# Designing a minibinder against a teleost CARD domain-containing protein

The target, a CARD domain-containing protein from Teleostei: MADKQLATVRAQFVNRVTKPVLKQLLDDLLEDRVLNDEEQETVVQENSMRADQARSLIDMVRRKGPTASEKLLSRLKERDPGLFDQLGLRSDPQPAQPV

The starting binder: SLYERIKEAFEEPLREEIRENPKLRKSVNGQLEDIELLIEQGMIFTEEGRQIIENFLSELEEMLSPKSRRELRRRVERLFREAEREERRRRQ

This is the structural model for those sequences.
Amino acid sequence: MADKQLATVRAQFVNRVTKPVLKQLLDDLLEDRVLNDEEQETVVQENSMRADQARSLIDMVRRKGPTASEKLLSRLKERDPGLFDQLGLRSDPQPAQPV
Amino acid sequence: SLYERIKEAFEEPLREEIRENPKLRKSVNGQLEDIELLIEQGMIFTEEGRQIIENFLSELEEMLSPKSRRELRRRVERLFREAEREERRRRQ
């Protein structure tokens, strides 16, 4: 599940994502309608530091569920494939939960 | 627990500043959440874990007075040295 992948790598994502990539991801997720304008403003305005913006972004997307989380994975792969690979992430949809 | 020791090391020297600065409070809480995850994953004493903690401290220190910066750094470094020695003894 994409949201579980993001949860697992939260600390590493926050540590490694750069501010330019964060800005690109925010724009991408607005375009994908994962975030609305108010949510994007929340990430940027309520957090002055890069790491806090990254935490806000990844947590907000995870809370929106697996479809939103999958879109973040896709966009991260596009914007920073090196980081995507370093984190061991996969962008393919996972099968329905076996539970 | 290790997490509670780390939480105290962060919060005690910063108590007044956290009270007066919501963004600092959010940043401290965010770092503590990441640290808790690193502990749960067994990564806290790896080279990657150490680098993550150092990067987070450096970013947090930019929001702090010189006195608070120094005190936080001192407490966290001492705690990690003590905790790492305890971990090595457990593995022997």

All structures and binding changes here are computed predictions, not lab measurements.

## Step 1: E33M

Binder E33, in helix 3, forms a salt bridge with target R10 but also sits near the like-charged target D59. The E33M variant is predicted to bind more weakly than the starting design, which remains the working design. Methionine finds no steady partner, although binder N55 gains packing against target N15. The bridge seems worth more than any relief from repulsion.

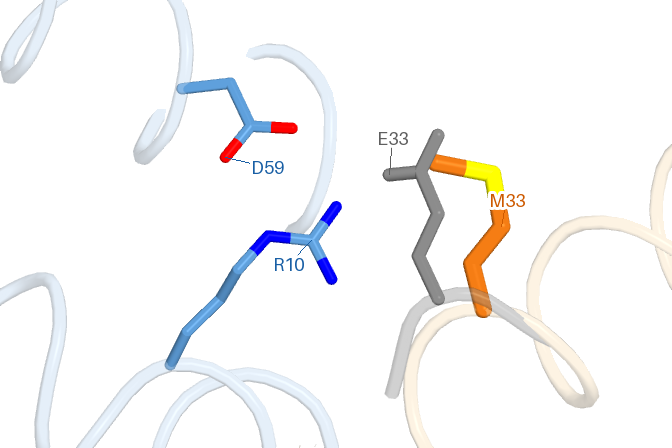
E33M near target R10 and D59, with the old side chain gray, the new one orange and target residues blue. Throughout, dashed lines are the polar contacts of just the one model drawn; the text counts only contacts that most of the models share.

## Step 2: K26E

Binder K26, in helix 3, pairs with target E46 and hydrogen-bonds to target N47. For K26E, the model expects binding to fall, so lysine stays. Glutamate keeps neither contact, probably because it brings negative charge to an already acidic spot.

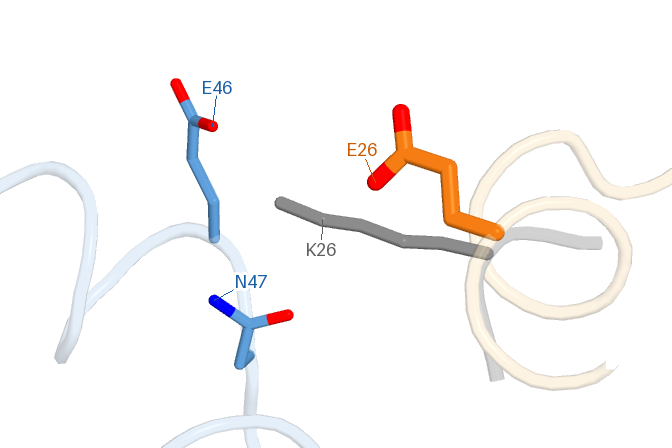
K26E beside target E46 and N47.

## Step 3: E33S

This substitution shortens binder E33, the partner of target R10. For the binder carrying E33S, the predicted association is disfavored relative to the working design. Serine only grazes R10. Both rejected replacements here are neutral, which suggests that the charge matters.

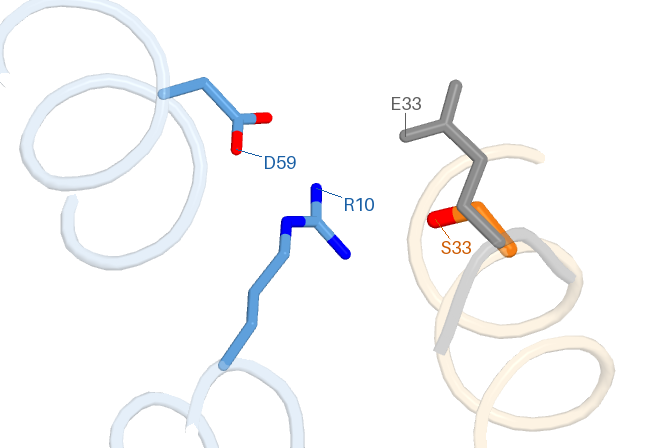
E33S near target R10 and D59.

## Step 4: M63Y

Binder M63, in helix 4, rests against target M49. With M63Y, modelled binding weakens sharply, and methionine is kept. Tyrosine still packs on M49 and even adds a hydrogen bond to target S48, so the contacts don't explain the drop. A rigid ring may fit less comfortably than a flexible chain.

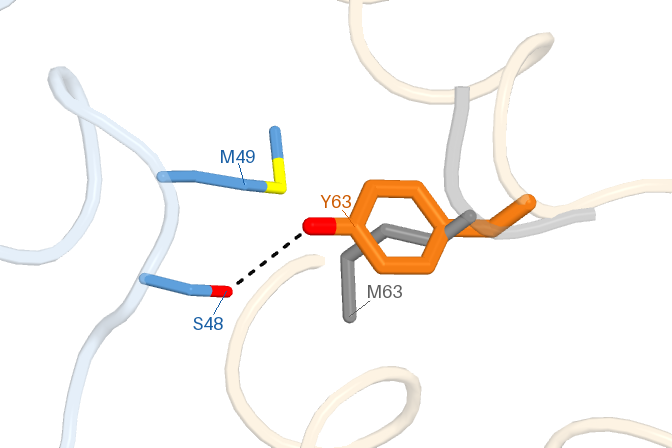
M63Y beside target S48 and M49.

## Step 5: K23V

Binder K23, in helix 3, hydrogen-bonds to the backbone of target Q45. Set against the working design, K23V has superior predicted binding and is carried forward. Valine lightly touches target S48, M49 and D52. Meanwhile, binder K26 gains a hydrogen bond to the target E46 backbone, and binder N55 packs on target N15. A compact side chain may let its neighbors settle closer.

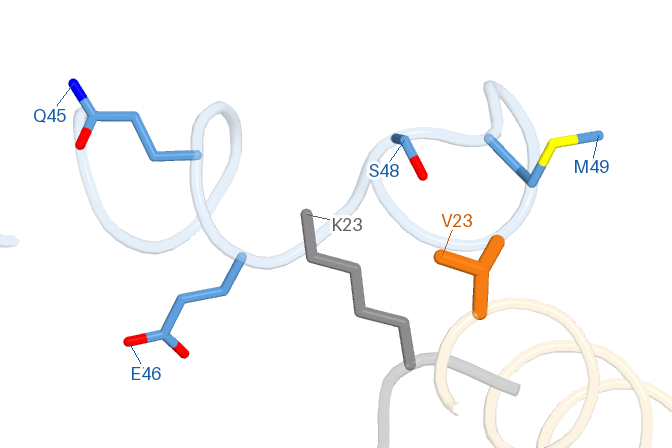
K23V among target Q45, E46, S48 and M49.

## Step 6: I52M

Binder I52, in helix 4, lies against target Q12 and N15. The I52M variant is predicted to bind more strongly, and it becomes the working design. Methionine packs on target A11 and N15. Its longer, unbranched chain probably reaches the small alanine more easily.

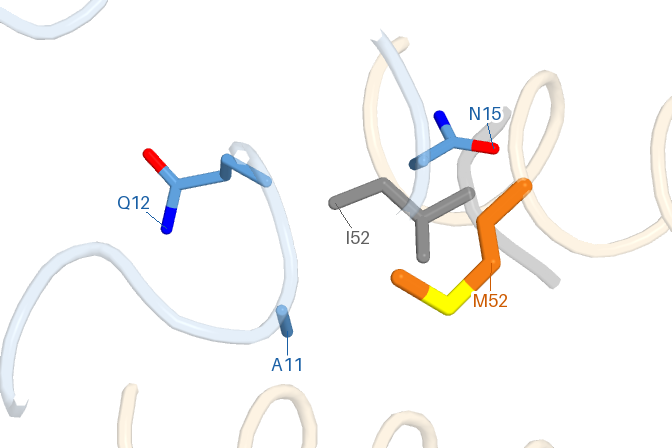
I52M against target A11, Q12 and N15.

## Step 7: E48Q

Binder E48, in helix 4, packs on target Q12 and forms a salt bridge with target R16. For E48Q, the model expects binding to hold, and the working design is unchanged. Glutamine merely brushes both residues, so this bridge appears dispensable.

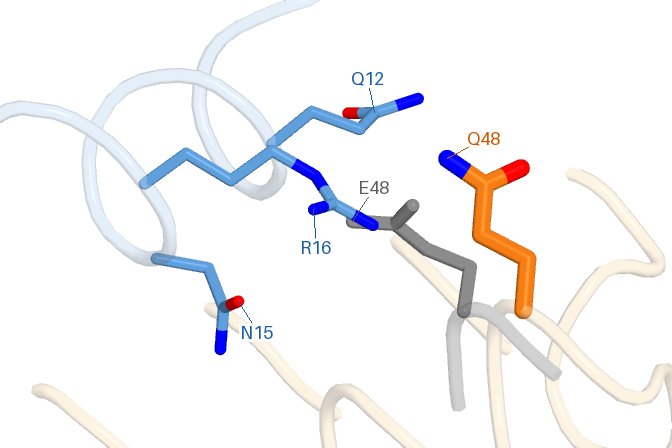
E48Q near target Q12, N15 and R16.

## Step 8: G30S

Binder G30, in helix 3, hydrogen-bonds through its backbone to target R55. With G30S, the predicted association is strongly disfavored, so glycine stays. The model cannot place this binder with confidence. Even a small side chain may obstruct the close approach that the backbone bond needs.

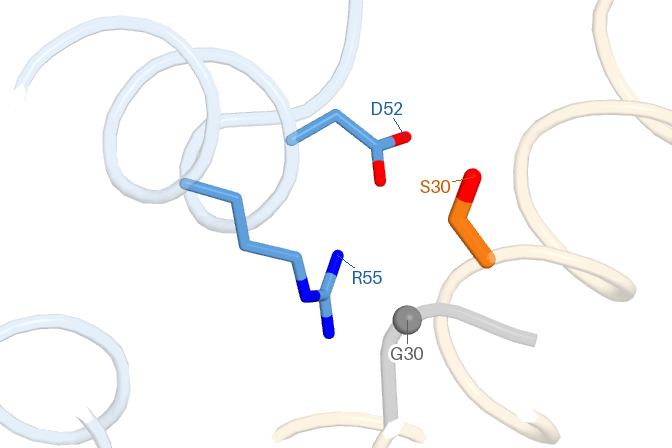
G30S near target D52 and R55.

## Step 9: L37F

Binder L37, in helix 3, makes only glancing contact with target A7, R10 and A11. With L37F, modelled binding weakens, and leucine is retained. The ring packs on target T8 and A11, but binder L38 loses its packing on A11, and binder Q41 loses its hydrogen bond to the T8 backbone. The extra bulk seems to displace useful neighbors.

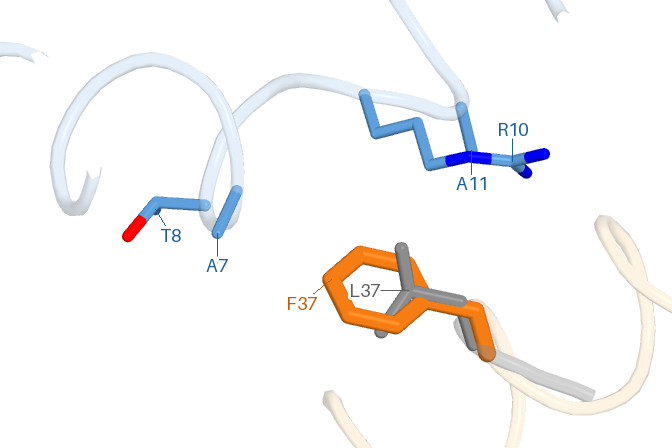
L37F beside target A7, T8, R10 and A11.

## Step 10: E59R

Binder E59, in helix 4, forms a salt bridge with target R50. Compared with the working design, E59R is far inferior in predicted binding and is dropped. Two positive charges now sit together, and their repulsion may shift the whole binder: its S27 loses a hydrogen bond to target D52, and its loop residue M43 comes away from target Q12.

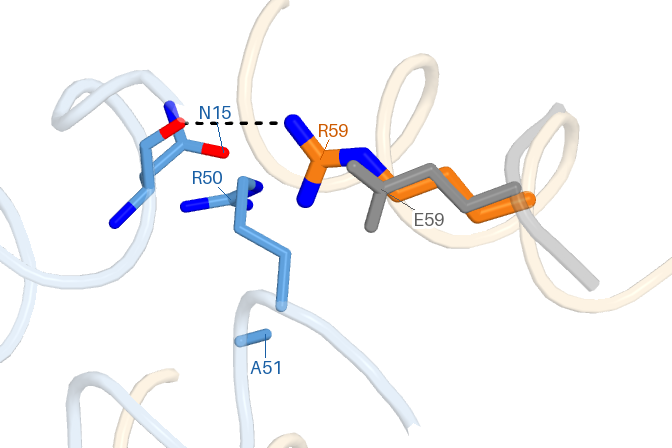
E59R near target N15, R50 and A51.

## Step 11: E48K

This substitution reverses the charge of binder E48, which touches target Q12 and pairs with target R16. The E48K variant is expected to bind much more weakly, so glutamate stays. No reliable binding arrangement emerges. Since neutral glutamine is tolerated, the likely problem is positive charge next to R16.

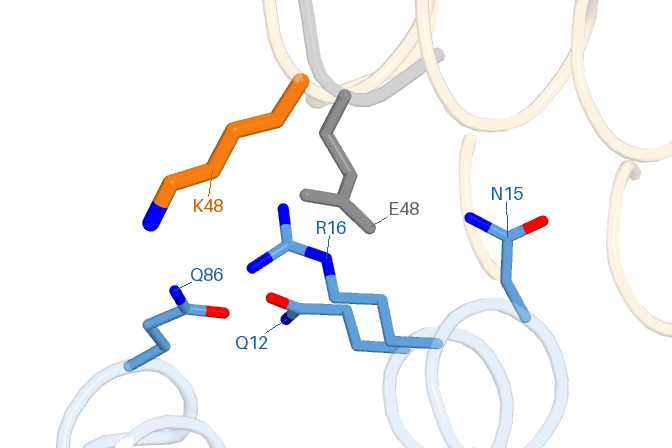
E48K near target Q12, N15, R16 and Q86.

## Step 12: V23H

In the working design, binder V23 now packs on target M49. For V23H, the model expects binding to fall steeply, and valine is kept. Histidine just skims target E46, and binder K26 loses its bond to that residue's backbone. A new hydrogen bond from binder Q31 to target R55 evidently does not compensate. As with lysine, a larger polar side chain seems less suitable here than valine.

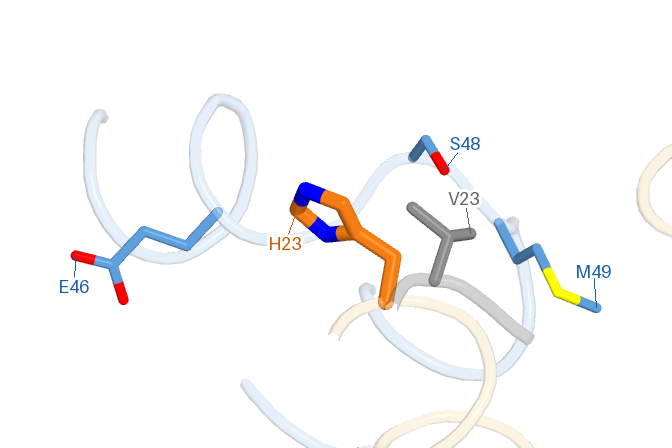
V23H near target E46, S48 and M49.

## Step 13: F56M

Binder F56, in helix 4, packs on target V14 and N15 in the starting design but has no steady contact by this stage. For the binder carrying F56M, the predicted association is favored, and the substitution joins the working design. Methionine only grazes N15, too little to explain the gain. Removing a bulky ring may help nearby residues fit.

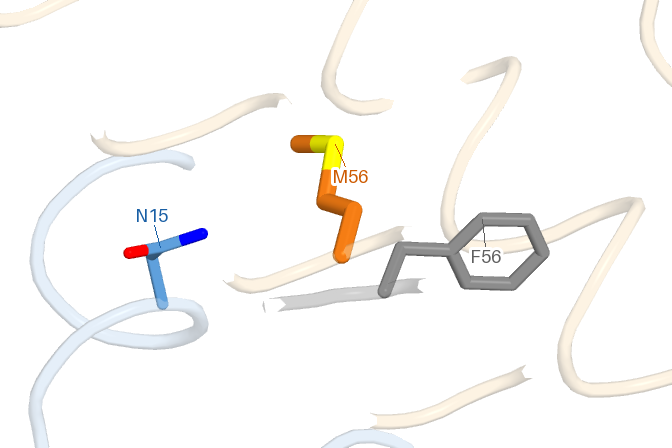
F56M beside target N15.

## Step 14: G30R

Here a long, charged side chain replaces binder G30, whose backbone bonds to target R55. With G30R, modelled binding weakens greatly, and the substitution is discarded. The binder's placement becomes uncertain. Crowding is the likely cause, perhaps worsened by repulsion from R55.

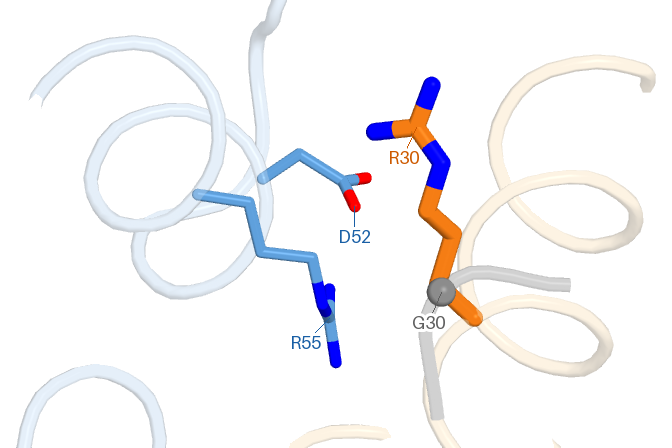
G30R near target D52 and R55.

## Step 15: G30S

Serine is tried again at binder G30, the backbone partner of target R55, now with M56 present. Set against the working design, its predicted binding is far inferior, so glycine remains. This time there is a pose to inspect: serine packs on R55 in place of the backbone bond, and binder E33 loses its salt bridge to target R10. That fits a side chain wedging the helix away.

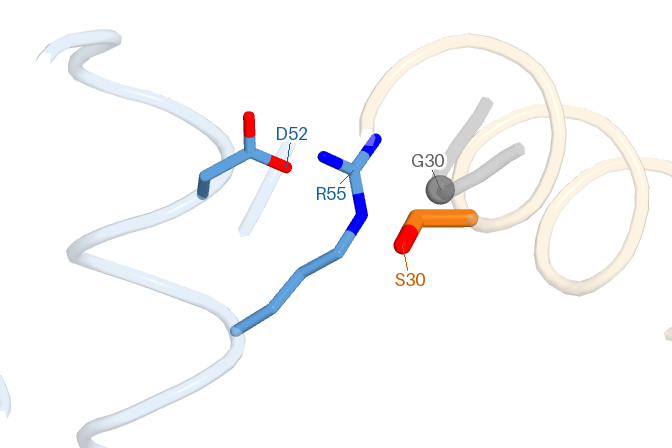
G30S beside target D52 and R55.

## Step 16: D34Q

Binder D34, in helix 3, forms salt bridges with target R10 and R55 and packs on target A11. The D34Q variant is predicted to bind far more weakly, and it is rejected. Glutamine hydrogen-bonds to the A11 backbone and packs on A11 and target V14, but both bridges vanish. So do the bond from binder G30 to R55 and the packing of binder M43 on target Q12. A short acid between the arginines appears to anchor this region.

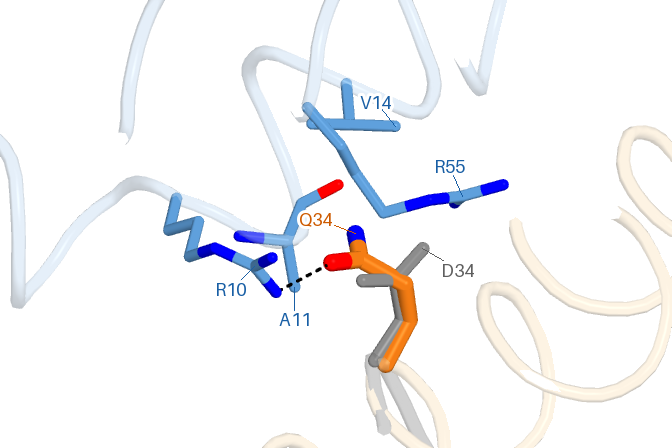
D34Q among target R10, A11, V14 and R55.

## Step 17: Q31I

Binder Q31, in helix 3, is only in light contact with target R55. For Q31I, the model expects binding to hold, and glutamine stays. Isoleucine touches R55 just as lightly, suggesting that this position contributes little.

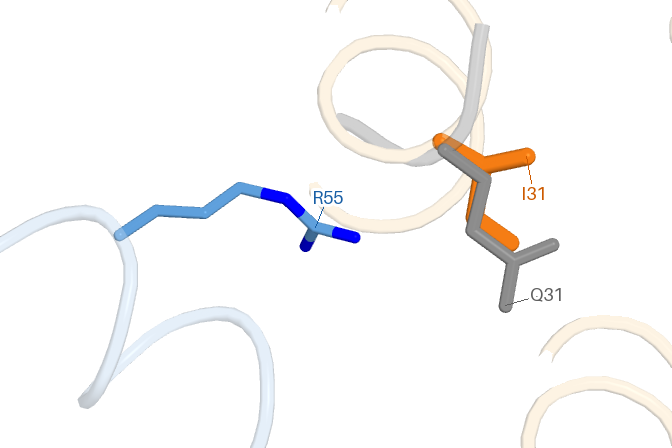
Q31I beside target R55.

## Step 18: G30Y

An aromatic side chain replaces binder G30 and its backbone-only contact with target R55. For this variant, the predicted association is strongly disfavored, leaving the working design unchanged. The model finds no convincing placement. Serine, arginine and tyrosine differ widely in chemistry, so their shared problem is probably lack of room.

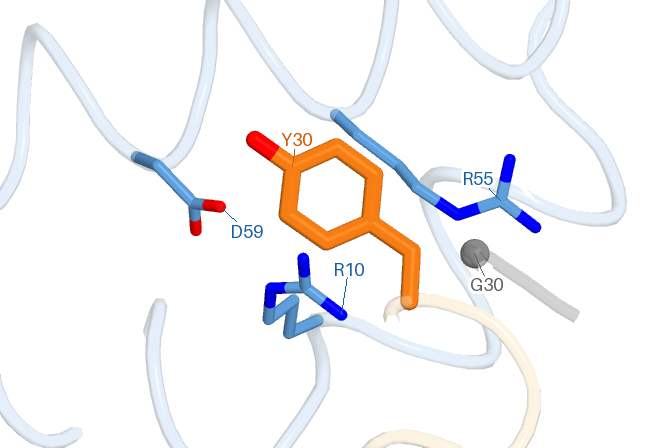
G30Y near target R10, R55 and D59.

## The best design and what this target wants

The best design carries K23V, I52M and F56M. It has a confidently modelled interface and is predicted to bind far better than the start.

Its sequence: SLYERIKEAFEEPLREEIRENPVLRKSVNGQLEDIELLIEQGMIFTEEGRQMIENMLSELEEMLSPKSRRELRRRVERLFREAEREERRRRQ

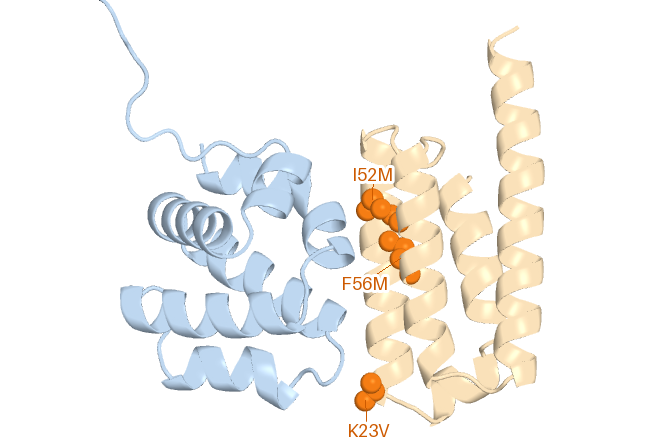
The final complex, with the target pale blue, the binder pale orange and side chains that differ from the start as orange spheres.

The predictions favor acids facing the target's arginines: binder D34 between R10 and R55, E33 beside R10, and E59 opposite R50. Binder position 30 needs glycine, apparently so that its backbone can reach target R55. Binder K26 suits the polar patch at target E46, N47 and D52.

Around these anchors, the model prefers compact or flexible nonpolar side chains. Binder V23 and M63 pack on target M49, while binder M52 covers target A11, Q12 and N15. Methionine also outperforms phenylalanine at binder position 56, for less clear reasons. Binder S27, L38, Q41, M43 and N55 supply further contacts, though none is tested by substitution. Binder position 31 tolerates isoleucine, and position 48 tolerates glutamine.

The predictions argue against any side chain at binder position 30, neutral residues at 33 or 34, an acid at 26, and positive charge at 48 or 59. They also disfavor the rings tried at 23, 37 and 63, even where these bring new contacts.